The target was a DUF3168 domain-containing protein from Bacteroidota: MALKTSFDTDALLYGILSRSPLKAALSGGIYVGDDRPDDSAAEDVVINTLALTQEYHPQRGVSNVNVYVSDKAVRVGGAEQFVADRVRLRMLTDMAVEELRAAHVTGLALTIESQTVLKAEGVRQHFTNIRVSWNIQG

The starting binder was a 118-residue nanobody: QVQLVETGGGLVQAGGSLRLSCATSGFTISTAIMGWYRQAPGKERELVASIYPSGITFYADSVKGRFTISRDNAKNTISLEMNSLKPDDTAVYYCNILVYDDGFIDNWGQGTQVTVSS

Here is the predicted structure of the unmutated complex.
């Protein structure tokens, strides 16, 4: 089997996640890399492969799946603050993780390596960074 | 090996209720993402509701607030409680596993007919 590329792992993640119901649950969409609209304040999922070995099988690689959710306004000490919507983040993150774990793709293993909730730059959102590792046997 | 048998359909007046049941065998439903689908004459099969291993549920907009999906792991069954039925809900209803699989598996049962009269 020919070696997979980072475009192949992006397309696989897109195919796994874009099947309903996660796609239907999002107020926005599922995107690869900078295909996400620059001004989006919607609930989006962004896929980005960071690395994938190109020498021989088994190939090893890492991708990010980022699940974006708009912040909640809360009052703290009489001031309005914007904090993570942890209930919504958990729901959408759990859907993404369960779809990734349930997927069957011949010749490879996809593993959830880690999760971290981070604040998005320049927008009142937080996202869950789901780090995914690949083992592609060919 | 995988089998899915839908029951509980019938003829009902608009505003009525039905409860559909899906008996499963050949796999463990507690770890599967399961869905109820429907197909009206001349239309494509559409996902109506789904339930995840964690208990998360999703509903198509056309049935939100009226339909409830549930799972009984001990009985290996998935159910769809349908309330406030409309003529547009008329279709054959099917259950199935909702999973990405590059090896296609056709597990569709015969389905169960739901007919909603005005």
């Amino acid at each position: 089997m020919a070696l997979k590329t980072s475009f192949d792992t992006d397309a696989l993640l897109y195919g796994i996640l874009s099947r309903s119901p996660l796609k239907a649950a999002l107020s926005g969409g599922i995107y690869v890399g900078d295909d996400r609209p620059d001004d989006s304040a919607a609930e989006d999922v962004v896929i980005n492969t960071l690395a994938l070995t190109q020498e021989y099988h088994p190939q090893r690689g890492v991708s990010n799946v980022n699940v974006y959710v708009s912040d909640k306004a809360v009052r703290v000490g009489g001031a309005e603050q914007f904090v993570a919507d942890r209930v919504r983040l958990r729901m959408l993150t759990d859907m993404a993780v369960e779809e990734l774990r349930a997927a069957h793709v011949t010749g490879l293993a996809l593993t959830i390596e880690s999760q971290t909730v981070l604040k998005a730059e320049g927008v009142r959102q937080h996202f869950t960074n789901i780090r995914v590792s690949w083992n592609i046997q060919g | 090996q995988v089998q899915l048998v839908e029951t509980g359909g019938g003829l009902v007046q608009a505003g009525g209720s039905l409860r559909l049941s899906c008996a499963t065998s050949g796999f463990t439903i507690s770890t599967a993402i399961m869905g109820w689908y429907r197909q009206a004459p001349g239309k494509e099969r559409e996902l109506v509701a789904s339930i995840y291993p964690s208990g998360i549920t999703f509903y198509a907009d056309s049935v939100k607030g009226r339909f409830t999906i549930s799972r009984d792991n001990a009985k290996n069954t998935i159910s769809l409680e349908m309330n406030s039925l409309k003529p547009d809900d008329t279709a054959v209803y099917y259950c199935n596993i909702l999973v990405y699989d590059d090896g296609f598996i056709d597990n569709w049962g015969q389905g169960t007919q739901v007919t909603v009269s005005s």

The site spanned two helical stretches of the target, roughly L12 to A25 and R88 to A102, and the loop from A103 to T106. The binder's CDR2 lay against the helices, while CDR3 reached the first helix and ran alongside the loop. Residues are numbered sequentially along each chain, not by an antibody scheme. All structures and binding outcomes here were computed, not measured.

## Design 1: I29V and F58Y

Binder I29, in CDR1, had no lasting contact with the target, while F58, in CDR2, rested against target P21, A24 and A25. The double variant was compared with the starting design, and its predicted binding was better.

V29 stayed clear of the target, and Y58 kept the same neighbors while adding a hydroxyl. The contacts did not explain the gain, and neither replacement could be credited alone. Both were carried forward.

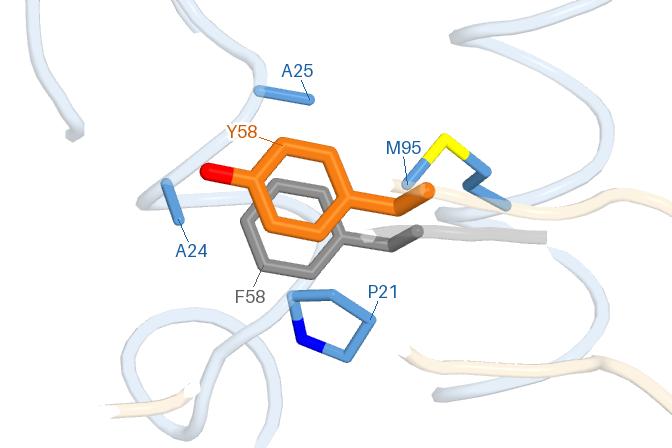
F58Y is shown with target P21, A24, A25 and M95, with the old side chain gray, the new one orange and target residues blue. Here and below, any dashes link polar atoms that lie close in one sampled model; some don't hold up in repeat predictions, and the text doesn't count them.

## Design 2: L98T

Binder L98, in CDR3, touched target P21. The L98T variant was predicted to bind better, and it became the best design so far.

T98 touched both target S20 and P21. Binder I33, L47 and F104 gained contacts with target P21, A24 and I16, respectively, while I56, Y58 and D101 lost some of theirs. A smaller, more polar side chain may have let the binder settle more comfortably against this part of the target.

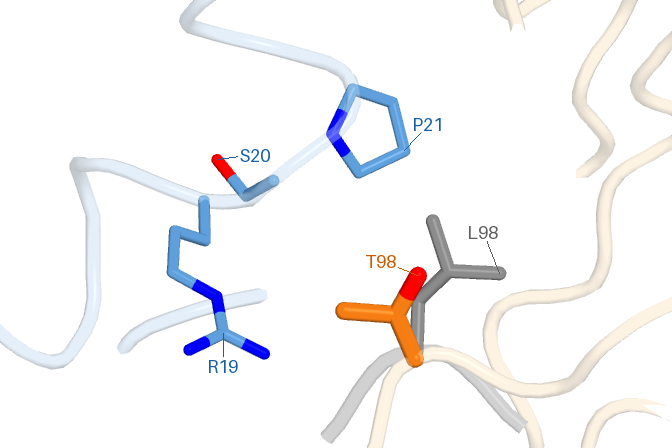
L98T is shown with target R19, S20 and P21.

## Design 3: F104P

Binder F104, in CDR3, lay across target G15, I16 and R19. Set against the best design so far, the F104P variant was a much weaker binder in the model.

P104 made no lasting contact, and contacts shifted elsewhere, including the loss of a hydrogen bond from binder D101 to target H104. Proline has little reach and restricts the backbone, so it probably both uncovered the helix and distorted CDR3.

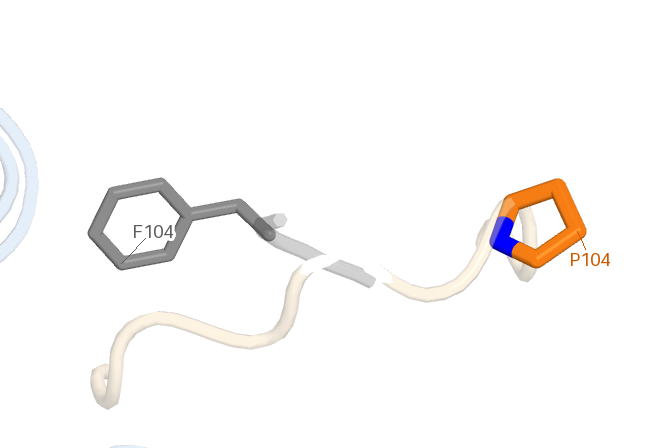
F104P is shown with the old binder laid onto the new pose and no target residue close enough to draw.

## Design 4: S50E

Binder S50, in CDR2, sat against target P21. The S50E variant was expected to bind far less tightly than the best design so far.

No reliable bound arrangement emerged, so its contacts could not be read. Glutamate is longer than serine and costly to bury without a partner for its charge, which likely made it a poor fit beside the nonpolar proline ring.

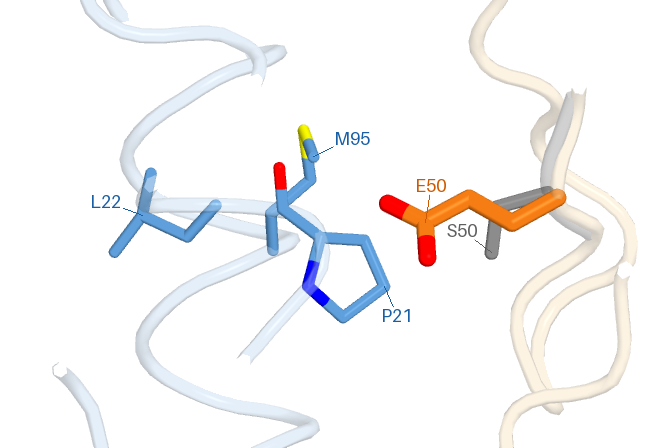
S50E is laid onto the earlier design's pose, with target P21, L22 and M95.

## Design 5: I33N and Y100V

Binder I33, in CDR1, touched target P21 and E99. Binder Y100, in CDR3, nestled among target G15, I16, A103 and V105, and formed a backbone-to-backbone hydrogen bond with H104. Following both replacements, predicted binding was much weaker.

The model could not place this variant with confidence. Asparagine made a nonpolar contact polar, and valine removed a large ring from a mostly nonpolar patch. Either could have been responsible.

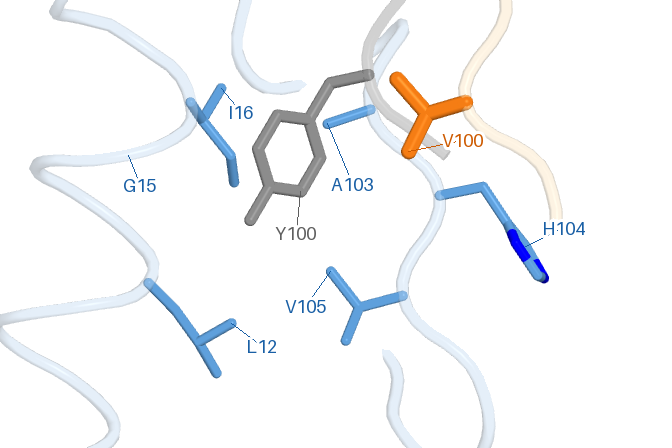
Y100V is laid onto the earlier design's pose, with target L12, G15, I16, A103, H104 and V105.

## Design 6: D106T

Binder D106, in CDR3, formed a salt bridge with target R19. The D106T variant was compared with the best design so far, and its computed binding was far worse.

T106 no longer engaged the target, and binder F104 lost touch with target I16. Neutral threonine cannot pair charges with arginine, and the change may also have unsettled the neighboring part of CDR3.

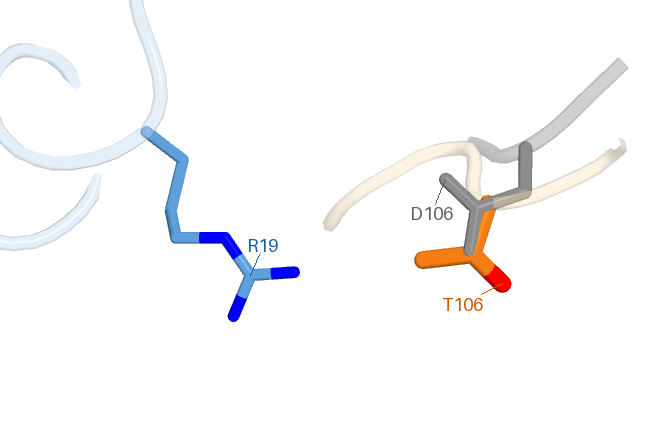
D106T is shown with target R19.

## Design 7: Y52V

Binder Y52, in CDR2, contacted target P21, M95, E98 and E99, and hydrogen-bonded to E99. The Y52V variant probably bound far worse, according to the prediction.

Its position on the target was left uncertain. Tyrosine had bridged both helices with its ring and offered a hydroxyl suited to a carboxylate. Valine, short and nonpolar, could presumably do neither job.

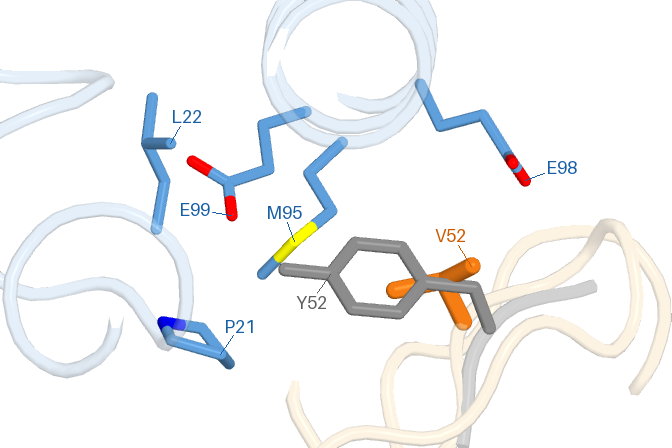
Y52V is laid onto the earlier design's pose, with target P21, L22, M95, E98 and E99.

## Design 8: P53W

Binder P53, in CDR2, only grazed target E98. Set against the best design so far, the P53W variant was a weaker predicted binder.

The tryptophan found no stable contact. Binder I56 gained a contact with target E98, but S54 lost its backbone hydrogen bond to that residue, and binder T98 left target P21. Proline may have been holding CDR2 in a useful shape, with the added bulk offering little in return.

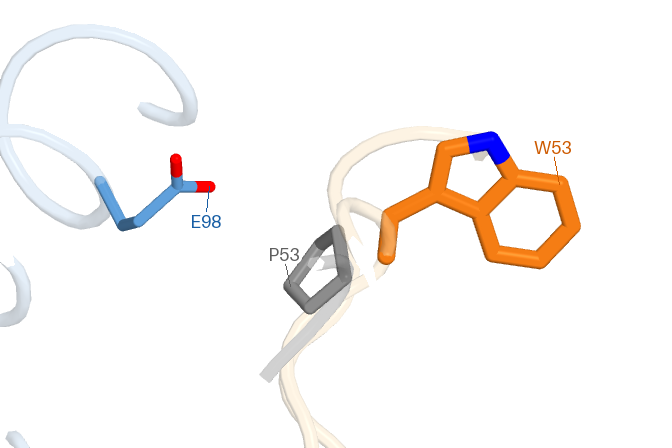
P53W is shown with target E98.

## Design 9: I56F

Binder I56, in CDR2, by now touched only target D94. The I56F variant was expected to bind more tightly, and it became the best design so far.

F56 spread across target D94, M95 and E98. Binder I33 and P53 reached target A102, and binder T98 gained a hydrogen bond to the backbone of target R19, although a few contacts were lost elsewhere. The broad ring likely covered more of the helix, including the methionine and the nonpolar stems of the acidic side chains.

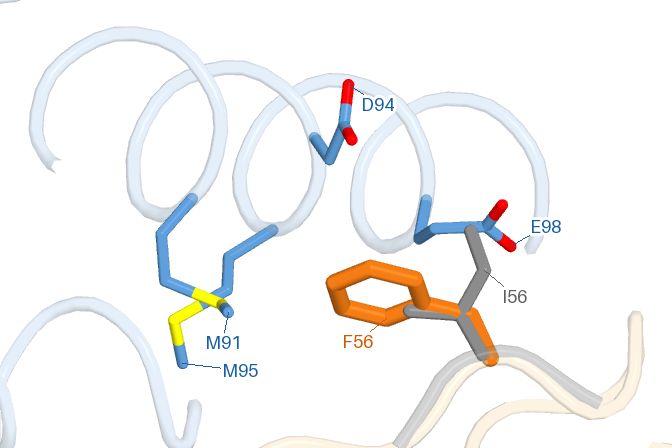
I56F is shown with the old binder laid onto the new pose, beside target M91, D94, M95 and E98.

## Design 10: F56Y

Binder F56 lay over target D94, M95 and E98. Following F56Y, the binder was predicted to bind about as strongly as before, and F56 was retained.

Y56 touched target D94 and E98 but not M95, and its hydroxyl found no hydrogen bond to the target. The shared ring probably did most of the work. The salt bridge between binder D106 and target R19 also disappeared, suggesting that this bridge alone did not explain the D106T result.

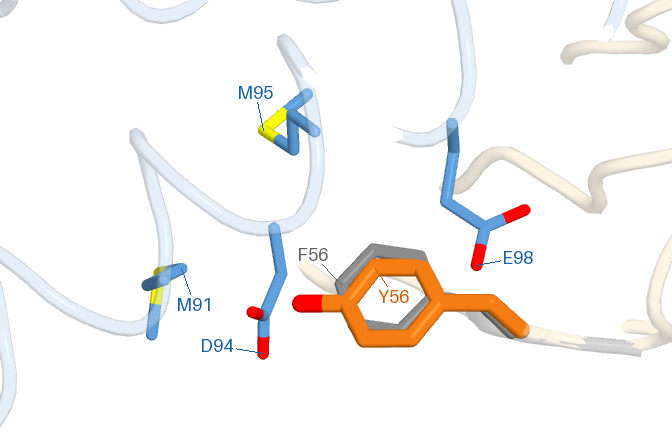
F56Y is shown with target M91, D94, M95 and E98.

## Design 11: F56R and Y100F

Binder F56 covered target D94, M95 and E98. Binder Y100 now touched target L12, I16, A103 and V105, and kept its backbone bond to H104. Compared with the best design so far, the double variant's predicted binding was far worse.

The binder adopted a different pose. R56 formed a salt bridge with target E98, but F100 merely brushed target V105 and lacked the backbone bond. The new charge pair apparently could not offset the lost contacts, though which replacement moved the binder was unclear.

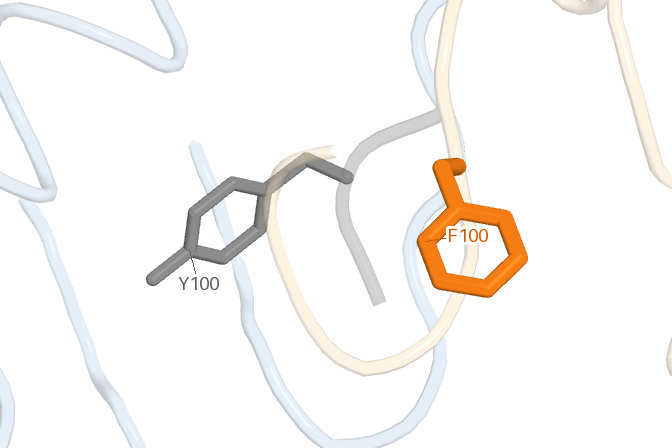
Y100F is shown with the old binder laid onto the new pose and no target residue close enough to draw.

## Design 12: F56R and T98V

Here the replacement of binder F56, over target D94, M95 and E98, was paired with one at binder T98, which touched target S20 and hydrogen-bonded to the R19 backbone. The variant was predicted to bind far worse.

No dependable complex was obtained. Valine resembles threonine in shape but lacks its hydroxyl, while arginine gave up the aromatic ring. F56R was common to this design and the previous one, which made it suspect without isolating its effect.

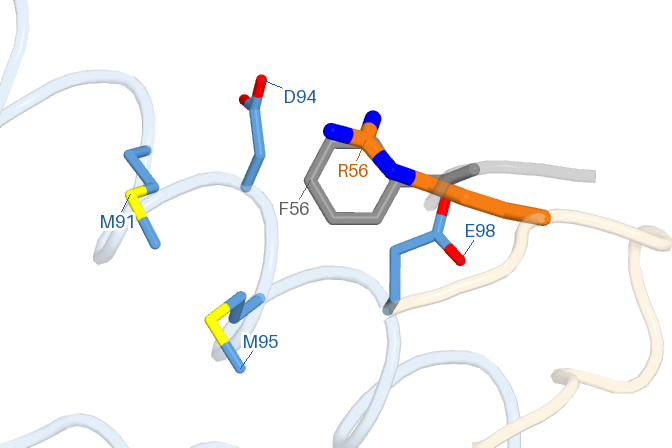
F56R is shown with target M91, D94, M95 and E98.

## Design 13: D101R and D102Q

In CDR3, binder D101 made only marginal contact with target H104. Binder D102 lay along target V105 and T106, hydrogen-bonding to the H104 backbone and to both the backbone and side chain of T106. Set against the best design so far, the double variant was a weaker binder in the model.

R101 touched target H104 and bonded to the A102 backbone, but Q102 kept only a hydrogen bond to target T106. Binder T98 also lost its bond to target R19. The longer glutamine may have fitted the loop poorly, although the two effects could not be separated.

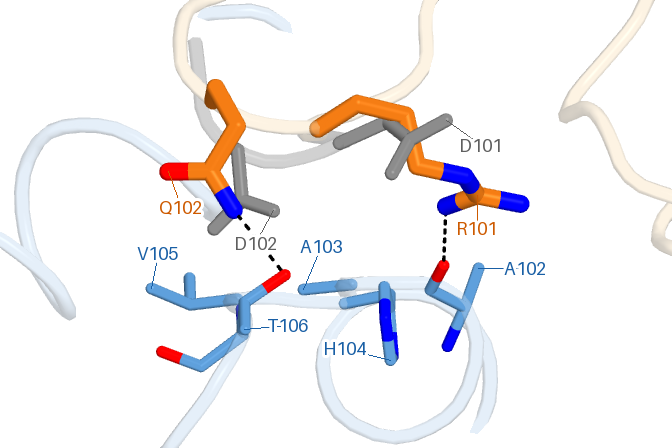
D101R and D102Q are shown with target A102, A103, H104, V105 and T106.

## Design 14: Y58W

Binder Y58 now rested against target A25, M91 and M95. The Y58W variant was expected to bind less tightly than the best design so far.

W58 kept the methionines but lost target A25. Binder D101 gained a hydrogen bond to target H104, while the salt bridge from binder D106 to target R19 broke. The larger ring may have fitted less well between the helices and nudged the binder.

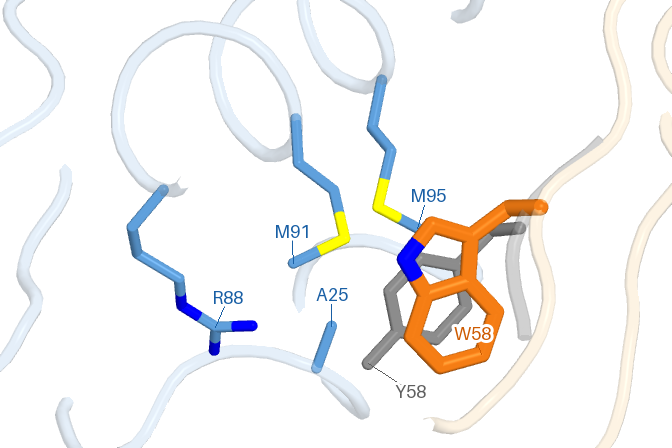
Y58W is shown with target A25, R88, M91 and M95.

## Design 15: Y52K and D101H

Binder Y52 touched target P21, E98 and E99, with a hydrogen bond to E99, whereas binder D101 only skimmed target H104. Following these replacements, modeled binding was much weaker.

The variant had no convincing placement on the target. Lysine might seem suited to the nearby glutamates, but it lacks tyrosine's flat surface. Given the Y52V result, losing the ring was the likelier cause, though D101H may have contributed.

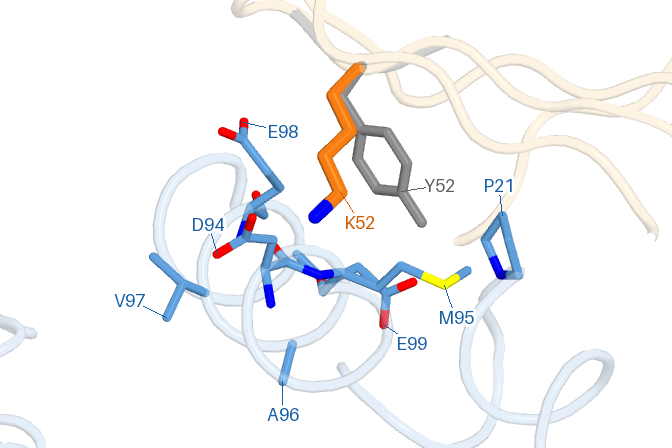
Y52K is laid onto the earlier design's pose, with target residues including P21, M95, E98 and E99.

## Design 16: D102L

Binder D102 held the target's H104 to T106 segment through backbone and side-chain hydrogen bonds. The D102L variant was compared with the best design so far, and its predicted binding was far worse.

L102 came away from the target. The backbone bond from binder Y100 to target H104 vanished too, as did the salt bridge from binder D106 to target R19. Leucine's side chain cannot accept hydrogen bonds, so the aspartate had probably been anchoring this whole stretch of CDR3.

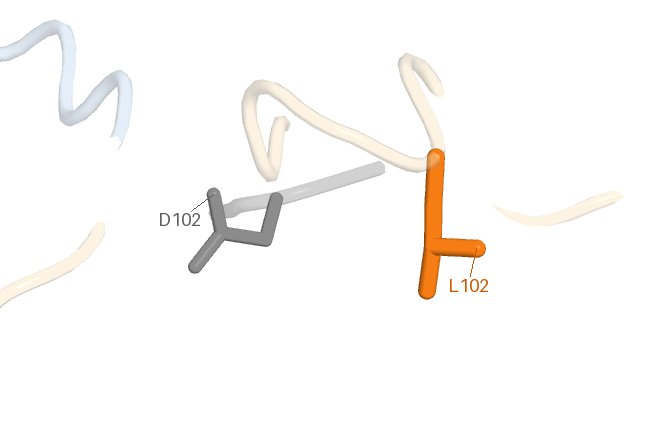
D102L is shown with the old binder laid onto the new pose and no target residue close enough to draw.

## Design 17: F104L

Binder F104 contacted target G15, I16 and R19. The F104L variant was predicted to bind about equally well, and F104 was retained.

L104 touched only target R19, while binder Y100 picked up target G15. An aromatic ring therefore seemed dispensable here, and the earlier proline result more likely reflected short reach or backbone strain.

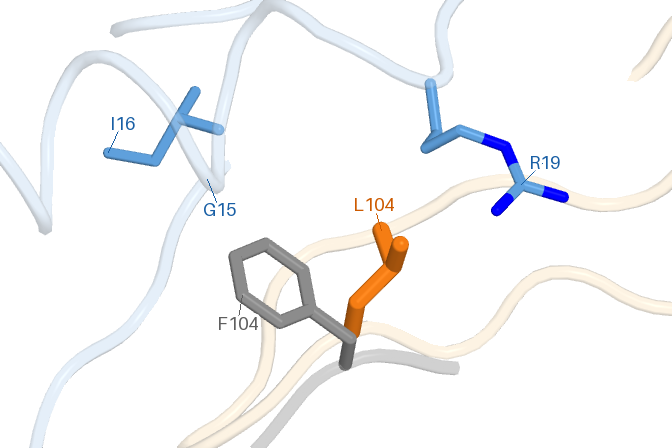
F104L is shown with target G15, I16 and R19.

## Design 18: Y52S and D106F

Binder Y52 linked target P21 with E98 and E99, and binder D106 paired with target R19. Set against the best design so far, the double variant was a far weaker predicted binder.

The model settled on no trustworthy arrangement. Serine kept a hydroxyl without tyrosine's reach or ring, and phenylalanine removed the negative charge. Both positions had been sensitive to single replacements, so both may have contributed.

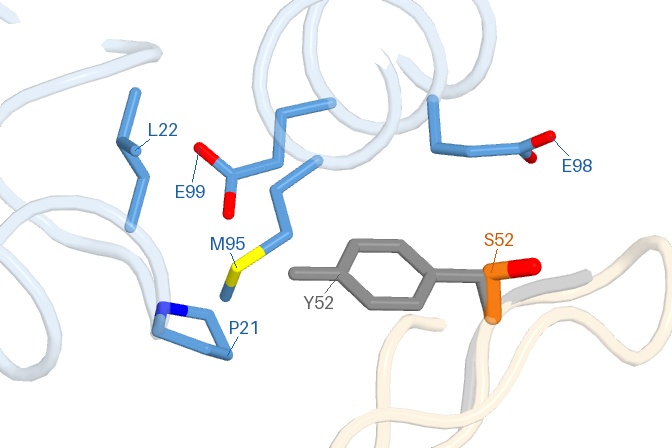
Y52S is laid onto the earlier design's pose, with target P21, L22, M95, E98 and E99.

## The best design and what the target favored

The best design overall was design 9, carrying I29V, I56F, F58Y and L98T: QVQLVETGGGLVQAGGSLRLSCATSGFTVSTAIMGWYRQAPGKERELVASIYPSGFTYYADSVKGRFTISRDNAKNTISLEMNSLKPDDTAVYYCNITVYDDGFIDNWGQGTQVTVSS

It was predicted to bind far better than the starting nanobody, and its interface was modeled with confidence.

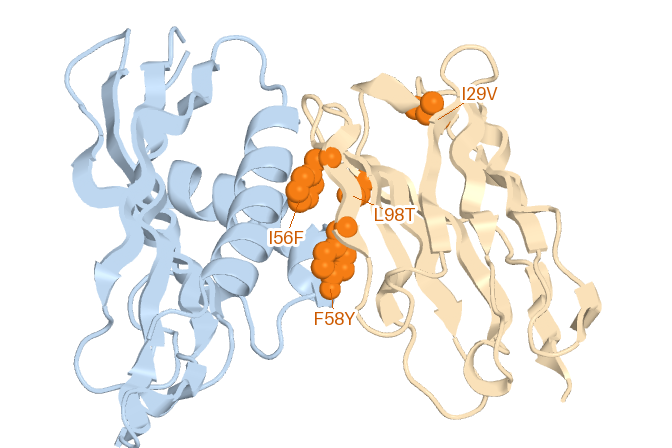
The whole final complex is shown with the target pale blue, the binder pale orange and the side chains that differ from the start as orange spheres.

Against the helices, the predictions favored aromatic side chains in the binder's CDR2: Y52 between target P21 and E99, phenylalanine or tyrosine at 56 over target D94 and E98, and tyrosine over tryptophan at 58. Near target S20 and P21, they favored the small, polar binder residues S50 and T98.

In CDR3, they favored binder D102 for hydrogen bonding to the target loop, D106 opposite target R19, and phenylalanine or leucine at 104. Binder Y100 and I33 also appeared worth keeping for their nonpolar contacts, though neither was replaced alone.

The predictions argued against glutamate at binder position 50, tryptophan at 53, proline at 104, and giving up Y52, D102 or D106. No design that placed a positive charge near the target's acidic helix fared well, although each carried a second replacement. Overall, the modeled interface rewarded well-fitted rings on the helices and short polar side chains that could reach the target's backbone.